Mutations in an antibody Fv designed against a semialdehyde dehydrogenase NAD-binding domain

The starting design was an antibody Fv that lay across a helix and neighboring loops of a semialdehyde dehydrogenase NAD-binding domain-containing protein from Bacillota. All structures and effects described here were predicted by a model, and real binding may differ.

Target sequence: MSKTLNIAVVGATGRVGSTFIEVLQERKFPINNIYFFASAKSAGKKIEFAGKEYEVEELTENSFDRDLDLALFFSRRFHK

Starting design: VH: EVQLQESGAELMKPGASVKISCKATGYTSAVNIFEWIKQRPGHSLEWIGEIDLDEGDTYYNEKVKGKVTFTADASSNTAYMQLSSLTSEDSAVYYCARFGIVSYYWGQGTTLTVSS VL: DIELTQSPATLSVTPGDSVSLSCRASQSIIEFMHWYQQKSHESPRLLIKYDSIRESGIPSRFSGSGSGTDFTLSINSVETEDFGVYFCQQDSFDQLTFGGGTKLDIK

Modelled complex:
């Protein structure tokens, strides 16, 4: 039985974050649940991942109050 | 299924300004970033920069600072690139593109000719 | 800035030959190398993404490999439709960079 992970991707609608989302999908990373977070401006948008549609959530202080194994942080502001 | 349609070819005089448009039609993703790429005849592709239509953020190649301005109309899913103070070095094909999790789409290119 | 150096600049072959096109990065990169084909008067066409993943619809004779600073596009048994210019492209946090191109020409 392969282990699958609960993963959060922050900055999911940015260029870097979306690149890693594509890599996770193309490399068939073992994911149980995946959550996508972004700014208020991008919240509510939809991302298709592995044939399933996900709603992008606004990042808040409570976003990680869920069963997560890994959080990946990607922000365009990071390299500024 | 997604198409990127750029505005038509332009013939311009030195010192003028020009605005090139790129409209995306068809399915769009949560990643709404338009890339701009320049290609002079017989030369490689040169990244100009990008604009995120949803966030409004713009990022420019340092080499084009002061030459290029990106704007957008998010309601029509259209990106614009304005080139100012045109010289013969600006004569090129200009592509818009969308990269990322959905697919890799390129516009057909806009040919800009700057001649006296 | 990351610079991408492609070699050779021109590669002349006969249909049926197998070839390798080189792209060297000035700094080590993490699996964000892409390869494009551009035919005369056309927009670039994505062949390989993320070093080695073939884009949908791309023939299996195209393959990508490499890591760190040295990356290779391989074409097994070149066909007449494969002639054109090939570009590598890297994707980093704050910029995209293209190589100078390799022209694949008929011998």
């Amino acid at each position: 039985m392969s282990k699958t992970l609960n993963i959060a991707v922050v900055g999911a609608t940015g260029r870097v974050g979306s690149t890693f989302i594509e890599v996770l999908q193309e490399r068939k990373f073992p994911i149980n649940n995946i959550y996508f977070f972004a700014s208020a401006k991008s919240a509510g948008k939809k991302i298709e991942f592995a044939g399933k549609e996900y709603e992008v959530e606004e990042l808040t202080e409570n976003s990680f109050d869920r069963d997560l194994d890994l959080a990946l942080f990607f922000s365009r502001r990071f390299h500024k | 299924e997604v198409q990127l349609q750029e505005s038509g070819a332009e013939l311009m005089k030195p010192g003028a300004s020009v605005k090139i448009s790129c409209k995306a039609t068809g399915y769009t993703s949560a990643v709404n970033i338009f890339e701009w790429i320049k290609q002079r005849p017989g030369h490689s592709l040169e990244w100009i920069g990008e604009i995120d239509l949803d966030e409004g953020d713009t990022y420019y190649n340092e080499k084009v600072k002061g030459k290029v301005t990106f704007t957008a109309d998010a309601s029509s899913n259209t990106a614009y690139m304005q080139l100012s103070s045109l010289t013969s070095e600006d004569s090129a094909v200009y592509y818009c593109a969308r990269f990322g999790i959905v697919s890799y789409y390129w516009g057909q290119g806009t040919t800009l000719t700057v001649s006296s | 800035d990351i610079e991408l150096t492609q070699s050779p600049a021109t590669l002349s072959v006969t249909p049926g030959d197998s070839v390798s096109l080189s792209c060297r990065a000035s700094q080590s990169i993490i699996e964000f190398m892409h390869w494009y084909q551009q035919k005369s008067h056309e927009s670039p066409r994505l062949l390989i993404k993320y070093d080695s993943i073939r884009e949908s619809g791309i023939p299996s004779r195209f393959s990508g490999s490499g890591s760190g600073t040295d990356f290779t596009l391989s074409i097994n048994s070149v066909e007449t439709e494969d002639f054109g210019v090939y570009f590598c492209q890297q994707d980093s946090f704050d910029q995209l960079t293209f190589g100078g191109g390799t022209k694949l020409d008929i011998k």

Residues marked HC (heavy chain) or LC (light chain) belong to the antibody, and all others to the target. Numbering is sequential along each chain.

HC Glu50 and LC Asp91 formed salt bridges with Arg15, and HC Asp54 formed one with Lys45. Along the helix, LC Tyr50 lay against Thr19, Glu22 and Val23, while LC Lys49 paired with Glu22 and Glu26. Each step was compared with the parent, the best design up to that point.

Step 1. HC p.Ile33Asp with LC p.Glu31Gln and p.Phe32Trp was expected to hurt greatly. No reliable pose emerged. HC Ile33 had rested against Gly14 and Arg15, and LC Phe32 against Thr19 and Val23, so added charge or bulk may have disturbed these contacts.

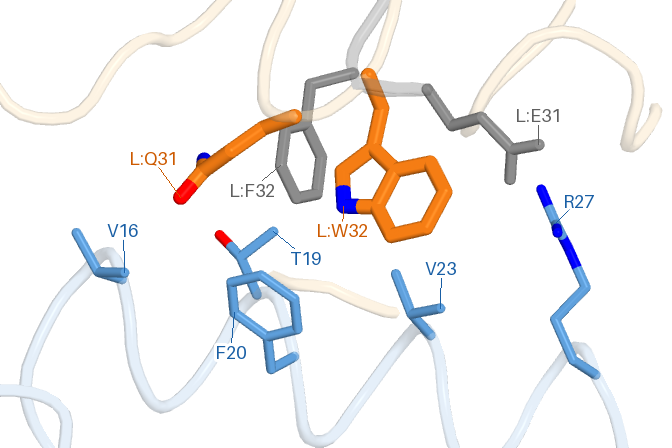
LC p.Phe32Trp and p.Glu31Gln overlaid on the parent's pose near Thr19, Val23 and Arg27, with old side chains gray, new ones orange and target residues blue. Only one of the repeated predictions is pictured each time, with dashes for its possible hydrogen bonds; the text counts only contacts that most of the models share.

Step 2. Combining HC p.Asp52Ser and p.Tyr104Phe with LC p.Phe93Tyr was also expected to hurt badly. The model could not place the variant with confidence. HC Phe104 lacked the hydroxyl that had bonded to Glu22, while LC Tyr93 added one where the ring had met nonpolar Val16 and Phe78.

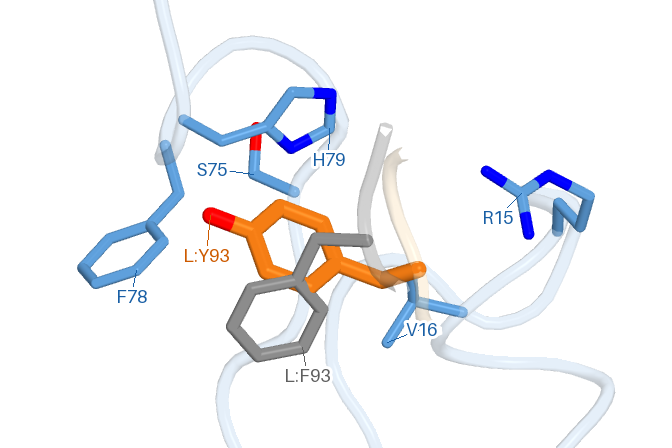
LC p.Phe93Tyr overlaid on the parent's pose near Val16 and Phe78.

Step 3. HC p.Asp54Leu, HC p.Glu55Asp and LC p.Ile53Thr were together expected to hurt severely. The pose became uncertain. Leucine could not keep the salt bridge to Lys45, and the shorter HC Asp55 may have fallen short of Ser39 and Ser42.

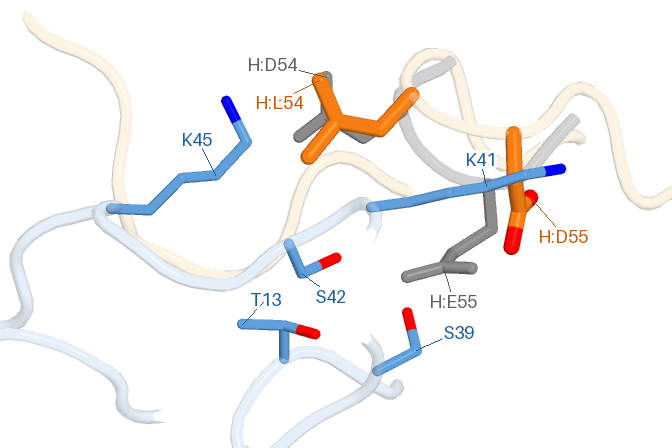
HC p.Glu55Asp and p.Asp54Leu overlaid on the parent's pose near Ser39, Ser42 and Lys45.

Step 4. HC p.Ile33Val and p.Tyr104Arg with LC p.Ile29Val were expected to help, and became part of the parent. The contacts did not explain why. HC Val33 only grazed Thr13 and Arg15, HC Arg104 gave up the hydrogen bond to Glu22 and merely brushed Thr19, and LC Val29 made no lasting contact.

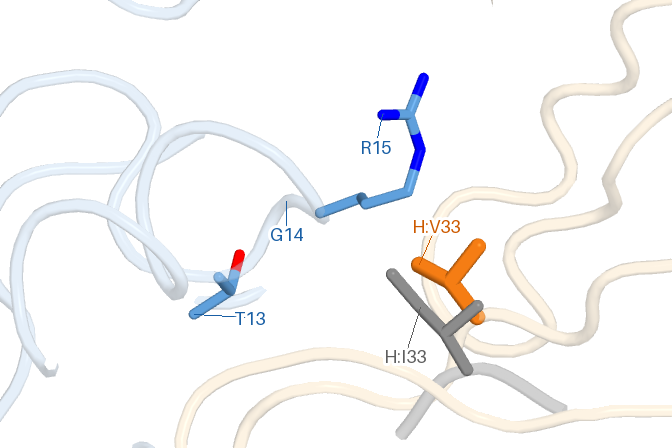
HC p.Ile33Val beside Thr13, Gly14 and Arg15.

Step 5. On its own, HC p.Glu35His was expected to hurt. The parent's glutamate formed a salt bridge with Arg15, whereas histidine only leaned against it. This suggested that the position needed a negative charge, although LC Lys49 and LC Tyr50 also lost bonds to the helix.

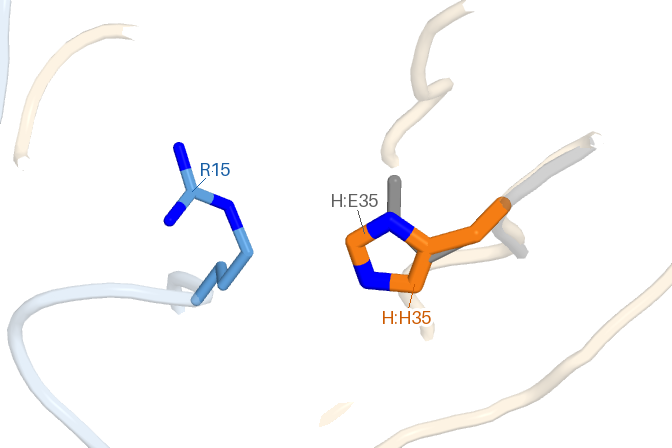
HC p.Glu35His beside Arg15.

Step 6. HC p.Ala30Gly, p.Asp54Glu and p.Tyr59Asn were expected to hurt considerably. No dependable pose was found. Glycine removed the methyl group near Lys45 and Ile47, and asparagine replaced the ring against Arg76. HC Glu54 kept its charge but lengthened Lys45's partner.

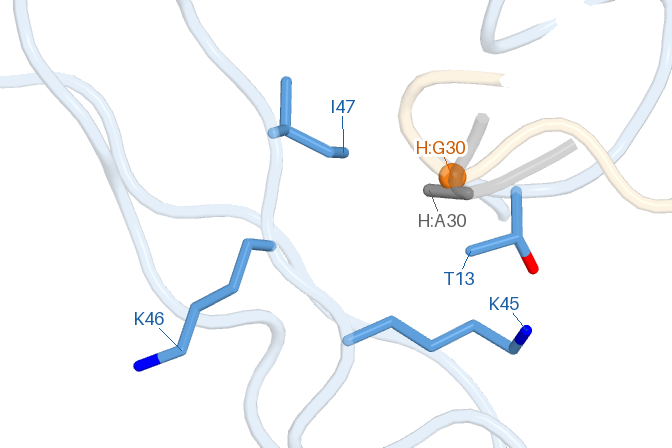
HC p.Ala30Gly near Lys45, Lys46 and Ile47.

Step 7. The single mutation HC p.Val102Asn was expected to help, and was carried forward. Valine had scarcely reached Glu22. With asparagine, the residue hydrogen-bonded to Gln25 and, through its backbone, to Glu22, while HC Ile101 regained contact with Ile21. An amide probably suited this polar stretch of helix better.

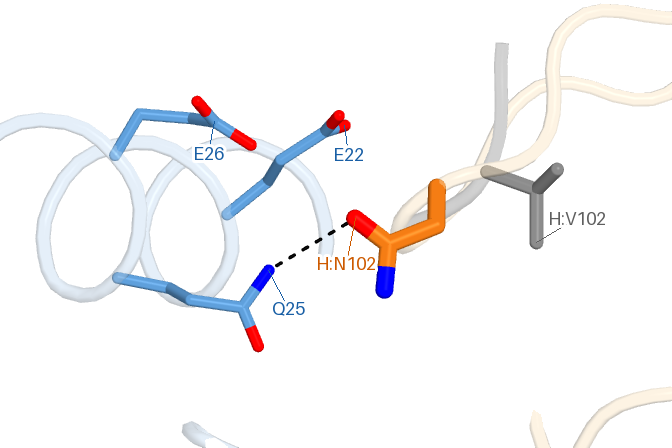
HC p.Val102Asn beside Glu22, Gln25 and Glu26.

Step 8. Together, HC p.Asp52Glu, HC p.Phe99Leu and LC p.Arg54Leu were expected to help, giving a new parent. HC Glu52 only skimmed Gly14 and Arg77, and neither leucine held a contact. The benefit may have been indirect, since HC Ala30 gained a backbone-to-backbone hydrogen bond with Lys46 and HC Val33 settled against Gly14.

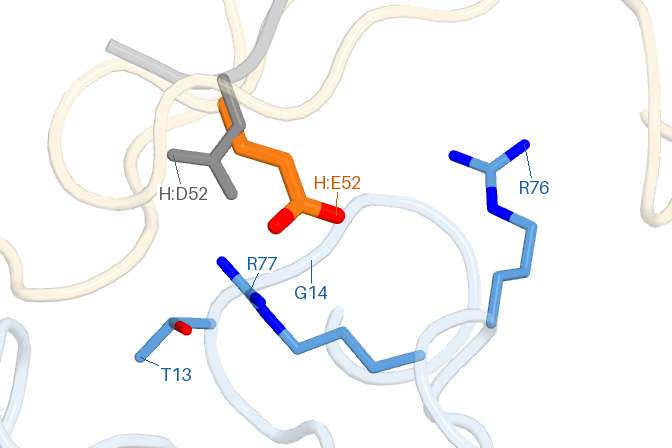
HC p.Asp52Glu near Gly14, Arg76 and Arg77.

Step 9. LC p.Glu55Val was expected to make little difference, and was not kept. Neither side chain engaged the target steadily. Elsewhere, HC Asn102 exchanged a hydrogen bond to the Glu48 backbone for one to Glu22.

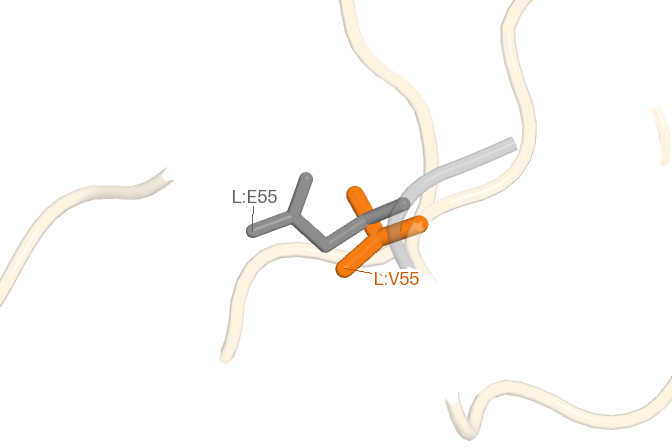
LC p.Glu55Val, with no target residue near enough to draw.

Step 10. The set LC p.Glu31Lys, p.Met33Leu and p.Asp94Leu was expected to hurt greatly. LC Lys31 put a positive charge near Arg27, a likely source of repulsion. LC Leu94 gained contacts with Arg15 and Arg76 but removed an acid from their vicinity, and the HC Glu50 salt bridge to Arg76 disappeared.

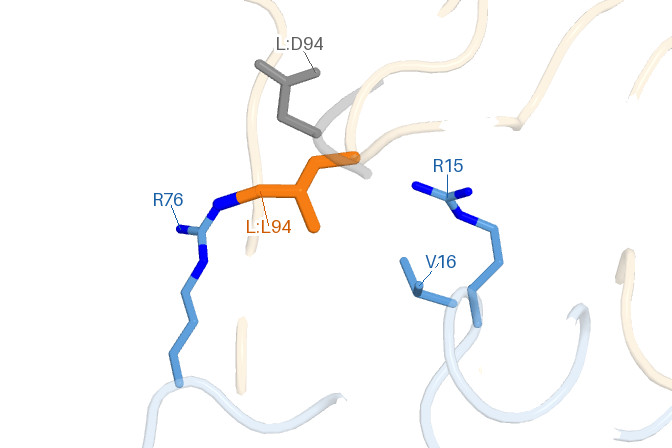
LC p.Asp94Leu near Arg15, Val16 and Arg76.

Step 11. Introduced alone, HC p.Asn32Leu was expected to hurt. Asparagine had hydrogen-bonded to Ser42 and, backbone to backbone, to Thr13. Leucine lay against Thr13 and Lys45 without either bond, and HC Ala30 lost its hold on Lys46. Nonpolar contact apparently could not replace this hydrogen bonding.

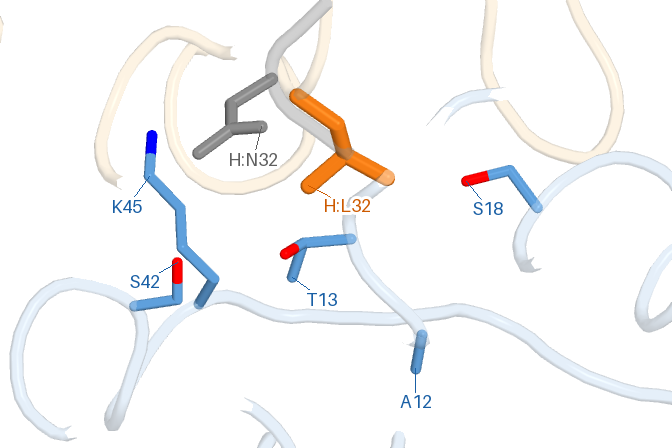
HC p.Asn32Leu near Thr13, Ser42 and Lys45.

Step 12. HC p.Asn32Asp, p.Asp57Ser and p.Asn102Val were expected to hurt heavily. The variant had no convincing pose. HC Ser57 could not form the salt bridge to Arg77, HC Val102 reversed step 7, and HC Asp32 replaced a neutral amide near Ser42 with a charge.

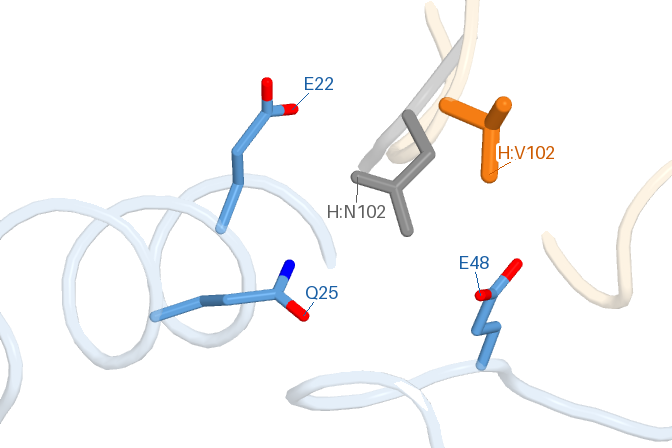
HC p.Asn102Val near Glu22, Gln25 and Glu48.

Step 13. With HC p.Asp54Thr, HC p.Glu55Asp and LC p.Ile53Thr, the change was expected to hurt sharply. HC Thr54 touched Lys41 instead of pairing with Lys45, and HC Asp55 lost the hydrogen bonds to Ser39 and Ser42, probably for lack of reach. LC Thr53 fell away from Glu26, and LC Lys49 lost its salt bridges.

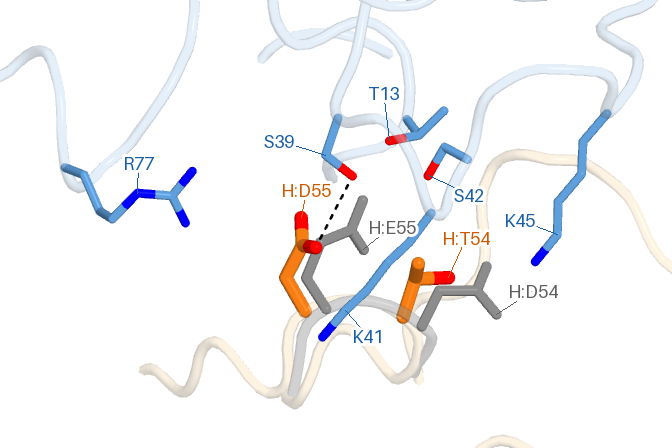
HC p.Glu55Asp and p.Asp54Thr near Ser39, Lys41, Ser42 and Lys45.

Step 14. HC p.Arg104Phe with LC p.Tyr50Phe and p.Phe93Trp was expected to hurt a great deal. HC Arg104 had by then formed a salt bridge with Glu22, which phenylalanine could not make. LC Phe50 stayed against the helix but lost the hydrogen bonds to Thr19, Glu22 and Arg27. The larger LC Trp93 moved from Val16 to Phe74 and His79, losing its backbone bonds to Arg15 and Arg76.

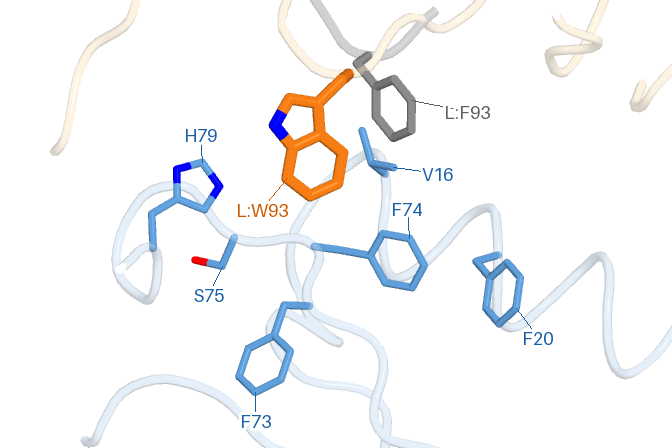
LC p.Phe93Trp near Val16, Phe74 and His79.

Step 15. HC p.Ala30Tyr, alongside LC p.Phe32Met and p.Gln95Trp, was expected to hurt. HC Tyr30 reached Thr13 and Ser18 but lost the backbone bond to Lys46, perhaps because its bulk held the loop away. LC Met32 shifted from Val23 to Thr19, and LC Trp95 remained at the margin of Arg15.

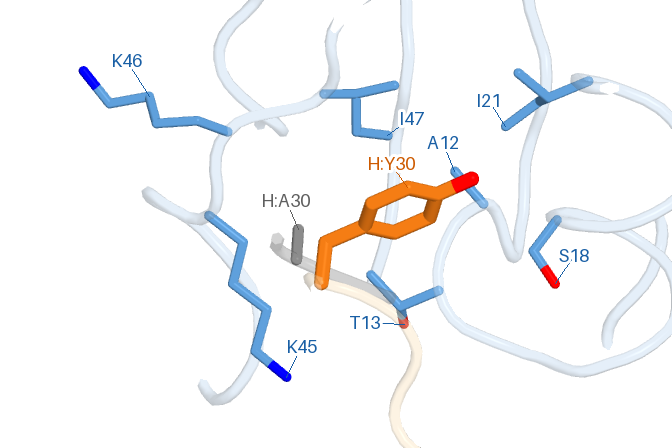
HC p.Ala30Tyr near Thr13, Ser18, Lys46 and Ile47.

Step 16. HC p.Val31Ile, p.Glu50Asp and p.Glu52Asp were jointly expected to hurt. HC Ile31 added contact with Thr13. HC Asp50 kept its salt bridge to Arg15 but switched from Arg76 to Arg77, while HC Asp52 and HC Asp57 paired with Arg76. With charge pairing rearranged but still present, the contacts gave no clear explanation.

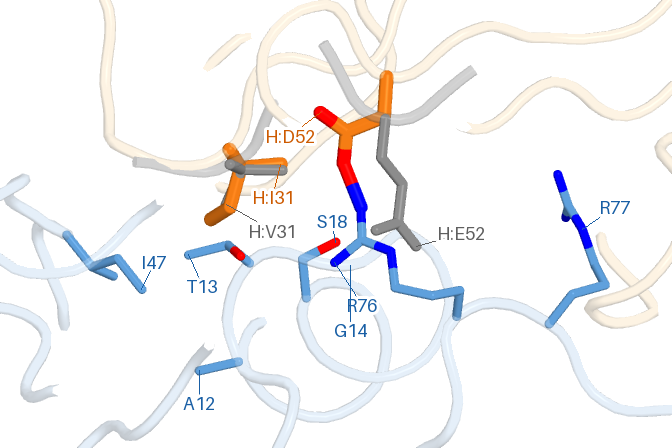
HC p.Val31Ile and p.Glu52Asp near Thr13, Ser18, Arg76 and Arg77.

Step 17. HC p.Asp54Ser and p.Tyr59Val with LC p.Tyr50Glu were expected to hurt markedly. The model found no trustworthy pose. The mutations removed the acid facing Lys45 and the rings against Arg76 and the helix, and LC Glu50 may also have been repelled by Glu22 and Glu26.

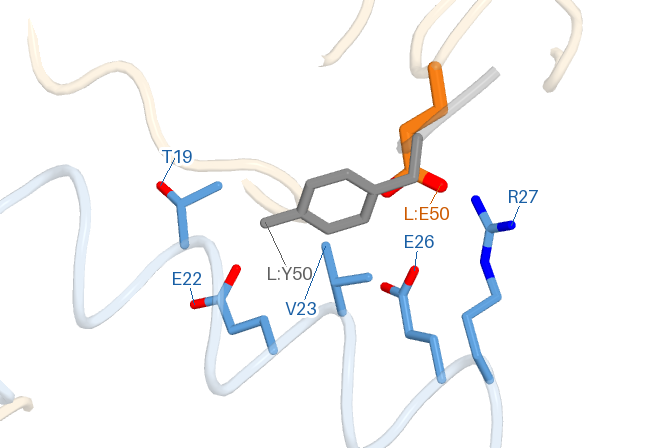
LC p.Tyr50Glu near Thr19, Glu22, Val23 and Glu26.

The best design was that of step 8. It carried HC p.Ile33Val, p.Asp52Glu, p.Phe99Leu, p.Val102Asn and p.Tyr104Arg, with LC p.Ile29Val and p.Arg54Leu. It was predicted to be far better than the start, although confidence in its interface was only moderate.

Final design: VH: EVQLQESGAELMKPGASVKISCKATGYTSAVNVFEWIKQRPGHSLEWIGEIELDEGDTYYNEKVKGKVTFTADASSNTAYMQLSSLTSEDSAVYYCARLGINSRYWGQGTTLTVSS VL: DIELTQSPATLSVTPGDSVSLSCRASQSVIEFMHWYQQKSHESPRLLIKYDSILESGIPSRFSGSGSGTDFTLSINSVETEDFGVYFCQQDSFDQLTFGGGTKLDIK

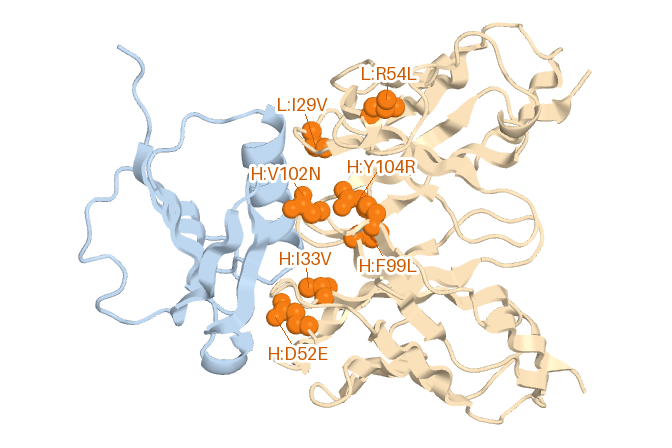
The final complex, with the target pale blue, the antibody pale orange and side chains that differ from the start as orange spheres.

The predictions favored acids facing the target's basic residues: HC Glu35 and HC Glu50 at Arg15, HC Asp54 at Lys45, and HC Asp57 at Arg77, with the longer HC Glu55 reaching Ser39 and Ser42. Around Glu22 and Glu26 they favored positive charge from LC Lys49 and HC Arg104, together with the ring and hydroxyl of LC Tyr50. Asparagines suited HC 32, near Ser42, and HC 102, near Gln25. Small HC Ala30 fitted against the Lys45 to Ile47 strand, and aromatic HC Tyr59, LC Phe32 and LC Phe93 covered Arg76, Val23 and Val16, respectively.

Single mutations supported only the preferences at HC 32, 35 and 102, and the rest were inferred from contacts and grouped changes. Overall, the predictions argued against removing or shortening the paired acids, trading hydrogen-bonding groups for nonpolar ones, adding bulk at HC 30, and placing like charges near Arg27 or Glu22.